# Mutating a minibinder against an ESX-1 secretion-associated protein

A tyrosine, its broad aromatic ring tipped with a polar hydroxyl, stood out among the leucines and alanines of the target's helical surface. The target was an ESX-1 secretion-associated protein from Streptacidiphilus, and its intended partner was a four-helix minibinder of 93 residues.

Target sequence: MTDQQFEIDVPAVLNLAQDYHAEAQGLTTDAMAFGSDAARIGQAFGVLGICDGAAEQYAGLLTSALKALGIAAETLDAEAEQLGRTTQIYMENEEQTRQRFGRVHQSF

Starting binder: EEELEEFLESDALFKDLIKLFSYAIDRLEKLAKKAPKLASKRQRQRLLKLVAKLKKIAKELEKMANSDTSESERKSYLKALVKSFKDILKFVS

Folding the sequences together gives this model.
């Protein structure tokens, strides 16, 4: 349960969100590089005339797998943004509480 | 069809693709385990659903690449894999 109690380490959560954005970008970059290699392999396969439908089947499978990885990267980015939004709401609520009831020191 | 199977088994690119899936699964699973402390229950469940879909795809890819898998089984895993890809495409929307 994401309880808004006093155990949220805001700097740690924001750093985690940044790490997830970086990981999503790394995954996207690696998937794009892999997709470029796969396209060259499919092109060479068709040039050699090795199989009637094998090159298309191979390219389709790789394309679908790369789309799945892209979805994973997009989901990572979305969840990182949600962590950021949740943290902002928490910080705004804590600042408002501090202004009304004095200073409150909580774990980060 | 034998050529396609041999190509899939020996293709270093498929091996690297499976490693990328394992990387994504590992990172997403670690995030999902942290979600009860950092985010809503809904966010955790969404990540767990994504992890489950990726694990299914990775398992089917590994089975298709396995040299011990029969031709009949490979066709079954390919059909399941296509279905799994369609399923994860819905996850984004």

Every structure and binding outcome here came from prediction, and nothing was measured. Each trial made one mutation in the parent sequence, meaning the best binder up to that point. The starting binder could not be placed on the target with confidence.

## Trial 1: Serine in place of Phe91

With serine in place of Phe91, the binder ranked lower than the parent sequence. A large aromatic side chain on the fourth helix became a small polar one. Neither version had a reliable placement, so contacts could not explain the result.

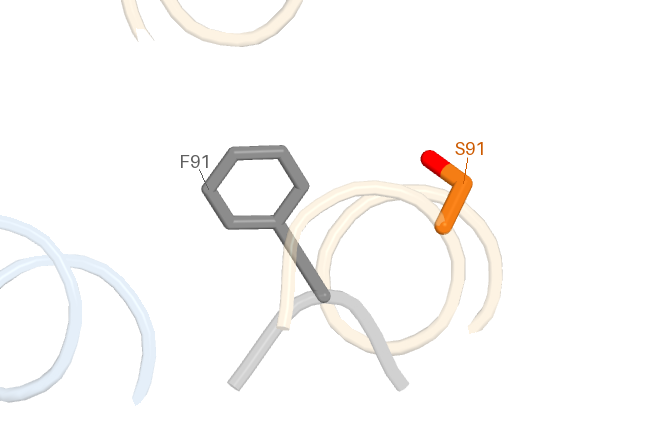
Serine (orange) in place of Phe91 (gray), with the old binder laid onto the new pose and no target residue (blue in other close-ups) near enough to draw. These views use one predicted model apiece and draw its polar contacts as dashes; only those that persist from model to model count as bonds in the text.

## Trial 2: Histidine in place of Leu61

Histidine in place of the binder's Leu61 came out behind in the prediction. A polar ring may have suited this spot on the third helix less well than leucine, but both complexes were too uncertain to interpret.

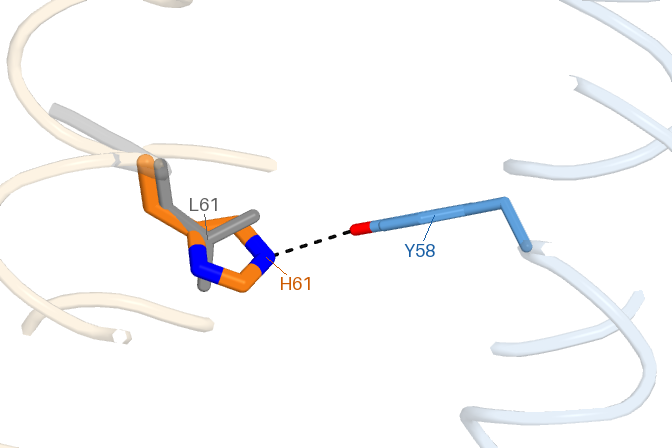
Histidine in place of Leu61 near target Tyr58, with the old binder laid onto the new pose.

## Trial 3: Glutamine in place of Arg27

The variant with glutamine in place of Arg27 was predicted to bind worse. It gave up a positive charge on the second helix and still found no dependable position on the target. The starting binder remained the parent sequence.

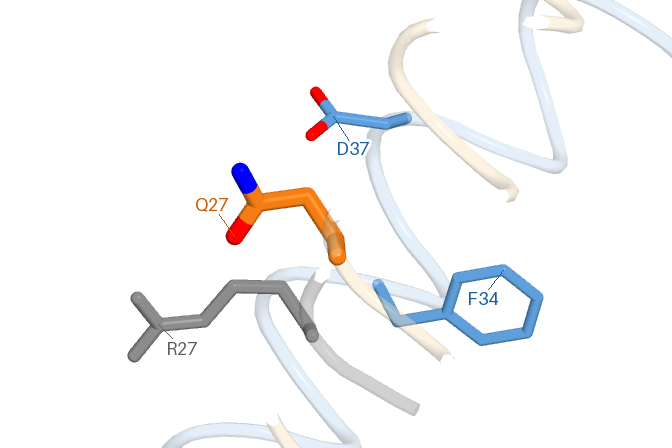
Glutamine in place of Arg27 near target Phe34 and Asp37, with the old binder laid onto the new pose.

## Trial 4: Threonine in place of Gln43

Threonine in place of Gln43 ranked higher and was carried forward. The binder now had a defined position, in which Thr43, on its third helix, rested against target Tyr20 and Glu79 and formed a hydrogen bond with the glutamate. Threonine holds a methyl and a hydroxyl close to the backbone, a combination that probably suited the neighbouring ring and carboxylate better than the long, flexible glutamine.

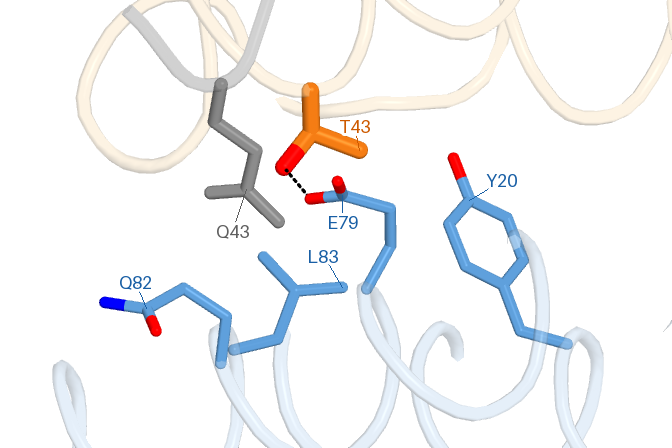
Threonine in place of Gln43, with target Tyr20, Glu79, Gln82 and Leu83.

## Trial 5: Valine in place of Ile88

Valine in place of Ile88 made the modelled interaction much weaker than that of the new parent sequence. Isoleucine had reached from the fourth helix to target Ala68, and with valine the placement became uncertain. Alanine projects very little, so its partner may have needed the extra carbon to close the gap.

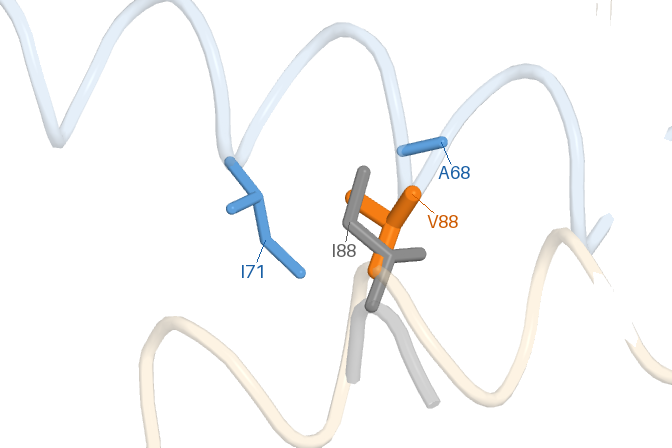
Valine in place of Ile88, with target Ala68 and Ile71.

## Trial 6: Isoleucine in place of Phe21

Carrying isoleucine in place of Phe21, the binder was predicted to bind far more weakly. The ring, on the second helix, had covered target Ala65 and Leu69, whereas the variant had no trustworthy binding arrangement. Both side chains are hydrophobic, which suggested that size and shape mattered here.

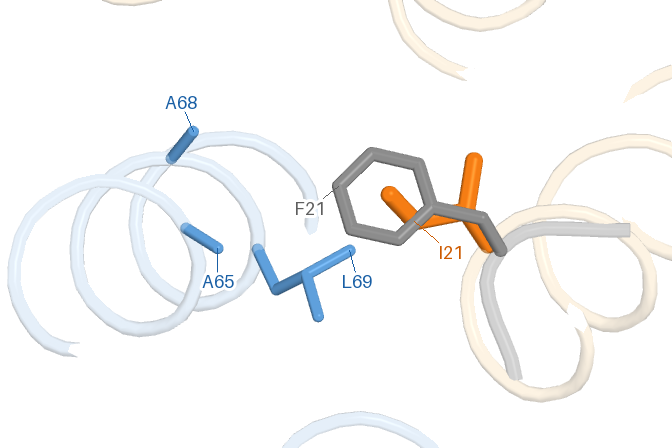
Isoleucine in place of Phe21, with target Ala65, Ala68 and Leu69.

## Trial 7: Isoleucine in place of Leu13

Isoleucine in place of Leu13 ranked far lower. This second-helix leucine had nestled among target Phe34, Ala38 and Ile41, and its isomer left the complex unresolved. Moving the branch nearer the backbone may have spoiled the fit or made the helix less favorable.

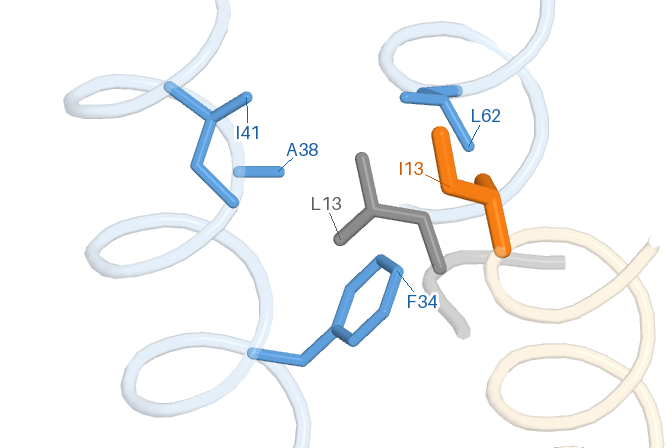
Isoleucine in place of Leu13, overlaid on the earlier pose, with target Phe34, Ala38, Ile41 and Leu62.

## Trial 8: Phenylalanine in place of Leu47

Phenylalanine in place of Leu47 fell far behind in the prediction. One helical turn from Thr43, the leucine had lain against target Tyr20 and Leu76. The variant could not be positioned reliably, perhaps because a rigid ring was too bulky for that space.

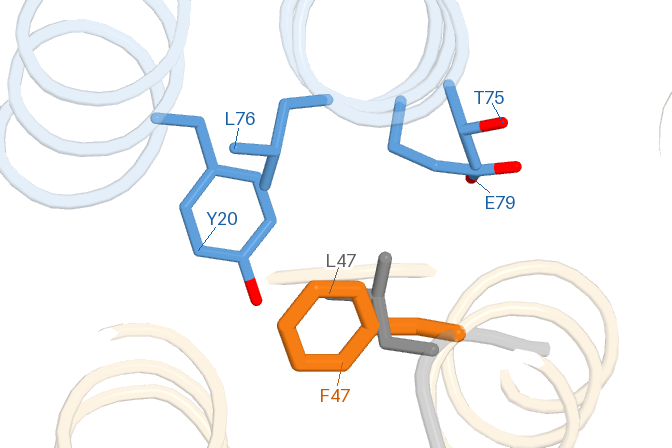
Phenylalanine in place of Leu47, overlaid on the earlier pose, with target Tyr20, Thr75, Leu76 and Glu79.

## Trial 9: Glutamate in place of Arg42

With glutamate in place of Arg42, predicted binding was much worse. This third-helix arginine had only grazed target Gln82, yet the placement became doubtful without it. Repulsion between the new negative charge and nearby target Glu79 was one possible cause.

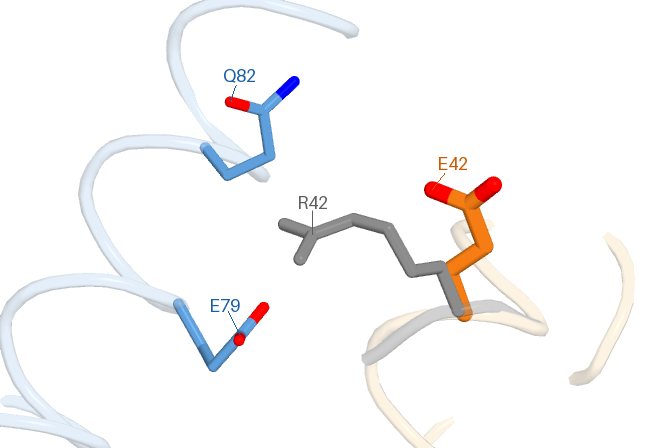
Glutamate in place of Arg42, with target Glu79 and Gln82.

## Trial 10: Glutamate in place of Tyr23

Glutamate in place of Tyr23 ranked lower than the parent sequence. The tyrosine, on the second helix, had no consistent partner on the target, so no lost contact accounted for the variant's uncertain placement. An added acid near target Asp30 may have been unfavorable.

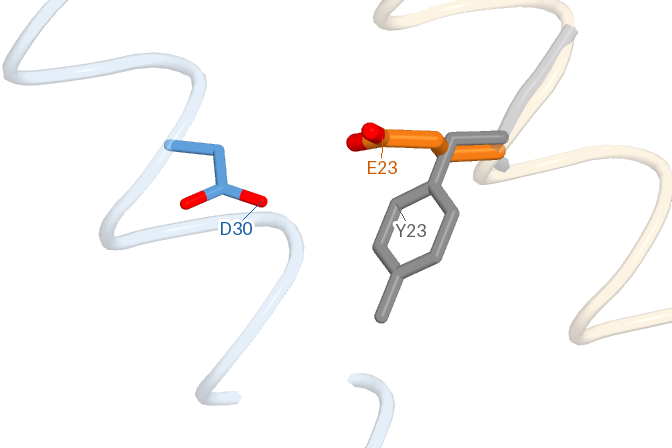
Glutamate in place of Tyr23, with target Asp30.

## Trial 11: Leucine in place of Phe85

Leucine in place of Phe85 greatly weakened the modelled interaction. From the fourth helix, the ring had spanned target Leu61, Ser64, Ala65 and Ala68, and no convincing complex remained after the mutation. Leucine was probably too small to cover this stretch of mostly short side chains.

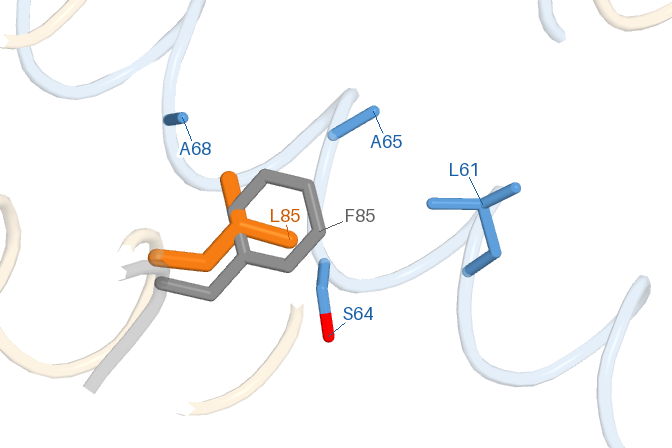
Leucine in place of Phe85, with target Leu61, Ser64, Ala65 and Ala68.

## Trial 12: Lysine in place of Glu5

The binder with lysine in place of Glu5 was predicted to bind far worse. Glu5, on the first helix, had made no lasting contact with the target, yet reversing its charge left the placement unreliable. The contacts offered no explanation.

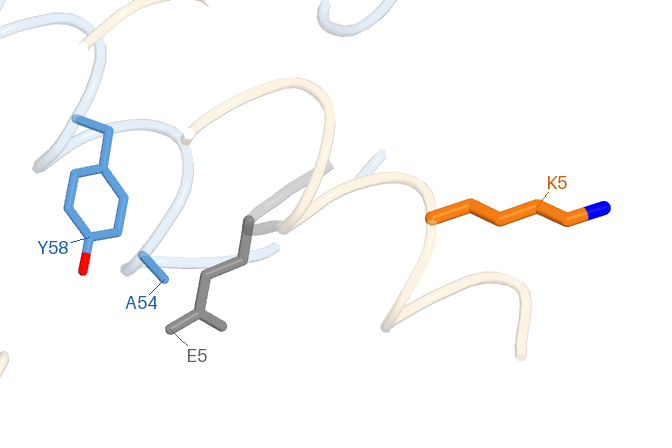
Lysine in place of Glu5, overlaid on the earlier pose, with target Ala54 and Tyr58.

## Trial 13: Asparagine in place of Glu9

Asparagine in place of Glu9 ranked far below the parent sequence. This first-helix glutamate also lacked a regular target partner, and the complex again became uncertain. Asparagine favors helices less than glutamate does, so the effect may have arisen within the binder.

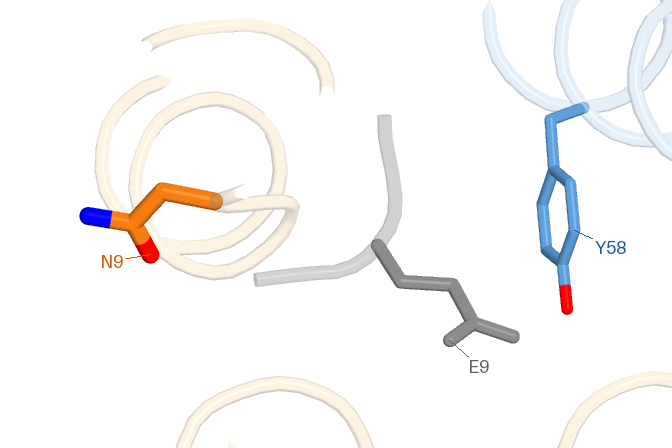
Asparagine in place of Glu9, overlaid on the earlier pose, with target Tyr58.

## Trial 14: Asparagine in place of Val92

With asparagine in place of Val92, the binder was predicted to bind far more tightly, and this mutation joined Thr43 in the parent sequence. Valine, in the loop after the fourth helix, had made no persistent contact, whereas asparagine formed a hydrogen bond with target Thr75. Its amide can both donate and accept such bonds, and may have secured this end of the chain. Elsewhere, binder Leu47 gained contact with target Glu79, while binder Met64 parted from target Leu61.

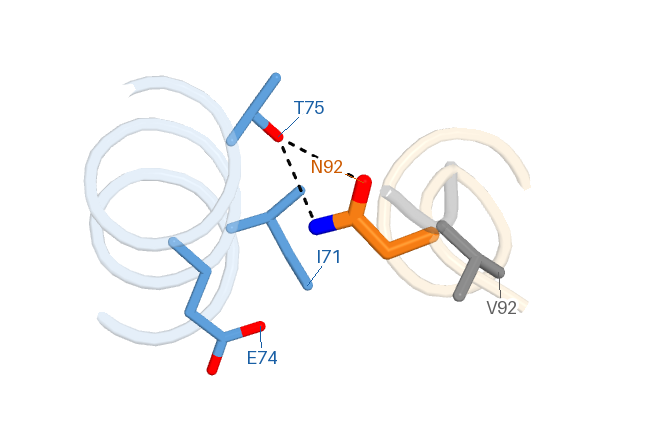
Asparagine in place of Val92, with target Ile71, Glu74 and Thr75.

## Trial 15: Alanine in place of Leu89

Alanine in place of Leu89 ranked about level with the new parent sequence and was not kept. The fourth-helix leucine had leaned on target Lys67 and Ile71, while alanine only brushed Ile71. Binder Phe7 now met target Phe45, and binder Asp11 touched and hydrogen-bonded to target Tyr58, although binder Asp16 left target Phe34. These gains and losses may have balanced.

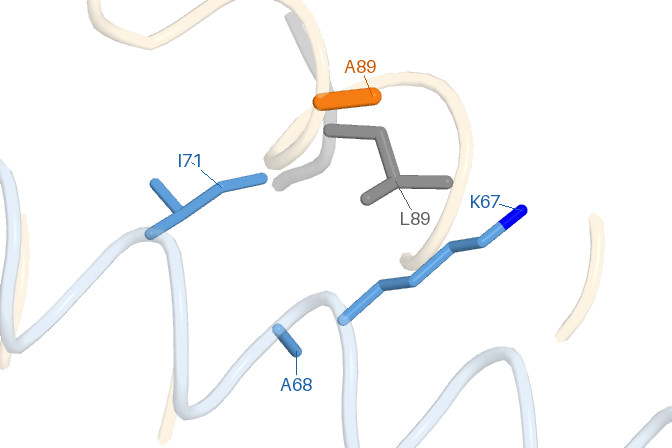
Alanine in place of Leu89, with target Lys67, Ala68 and Ile71.

## Trial 16: Leucine in place of Asp16

Leucine in place of Asp16 came out far behind in the prediction. Both side chains reached from the second helix to target Phe34, whose ring might have seemed a natural partner for leucine. Binder Leu4, Phe7 and Leu8 gained contacts with target Ala44, Ile41 and Phe45, respectively, while binder Leu20 lost target Asp30. The binder may have shifted into a less favorable arrangement despite its new contacts.

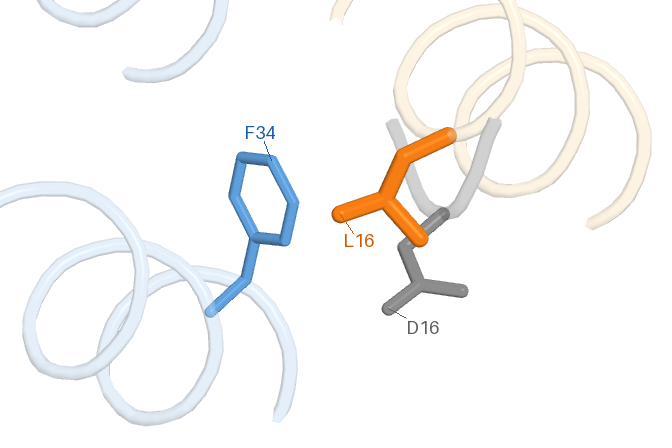
Leucine in place of Asp16, with target Phe34.

## Trial 17: Glutamine in place of Leu89

Glutamine in place of Leu89 left predicted binding essentially unchanged, so leucine stayed. Glutamine only skimmed target Lys67 and Ile71, against which leucine had rested. Together with the alanine result, this suggested that close hydrophobic contact here was dispensable.

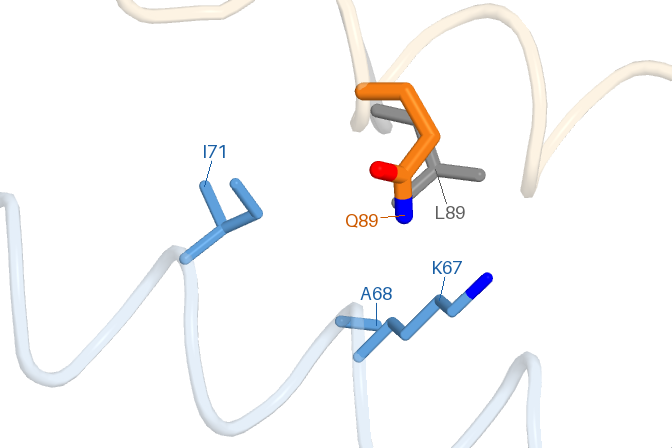
Glutamine in place of Leu89, with target Lys67, Ala68 and Ile71.

## Trial 18: Isoleucine in place of Leu38

Isoleucine in place of Leu38 roughly tied with the parent sequence in the prediction and was not adopted. This loop residue traded a glancing contact with target Gln4 for a closer one with target Phe6. A loop may have accommodated the altered branching more easily than the helix around binder Leu13.

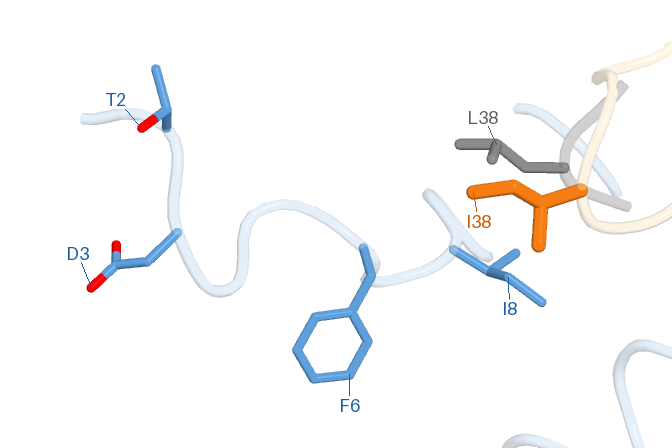
Isoleucine in place of Leu38, with target Thr2, Asp3, Phe6 and Ile8.

## The final design

The best design carried threonine in place of Gln43 and asparagine in place of Val92. It ranked far higher than the starting binder, and its interface was predicted with confidence.

Final binder: EEELEEFLESDALFKDLIKLFSYAIDRLEKLAKKAPKLASKRTRQRLLKLVAKLKKIAKELEKMANSDTSESERKSYLKALVKSFKDILKFNS

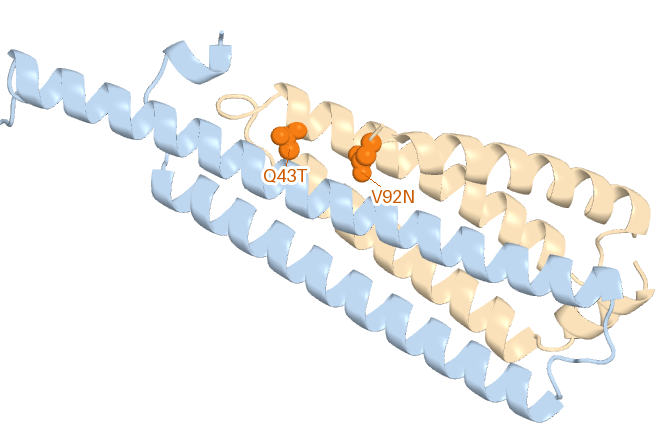
The final complex, with the target pale blue, the binder pale orange and the mutated side chains, Thr43 and Asn92, as orange spheres.

## What this target wanted from a binder

The predictions favored a closely fitted hydrophobic center. Aromatic rings at binder positions 21 and 85 covered the surface around target Ala65, and isoleucine at 88 reached target Ala68. Leucine at 13 fitted beside target Phe34 and Ile41, and leucine at 47 beside target Tyr20 and Leu76. At all five positions, the hydrophobic substitute tried ranked far lower.

Around that center, the predictions favored compact polar side chains able to form hydrogen bonds: threonine at 43 for target Glu79 and asparagine at 92 for target Thr75. The final model also held salt bridges from binder Arg27 to target Glu23 and from binder Arg46 to target Glu79, and placed binder Phe91 against target Ile71 and Thr75, although no trial tested these contacts in that pose. Binder positions 38 and 89 tolerated the mutations tried.

The predictions argued against reshaping the central side chains, putting glutamate at binder position 23 or 42, or putting leucine at 16. They also favored keeping the binder's Glu5 and Glu9, even though neither had a consistent partner on the target.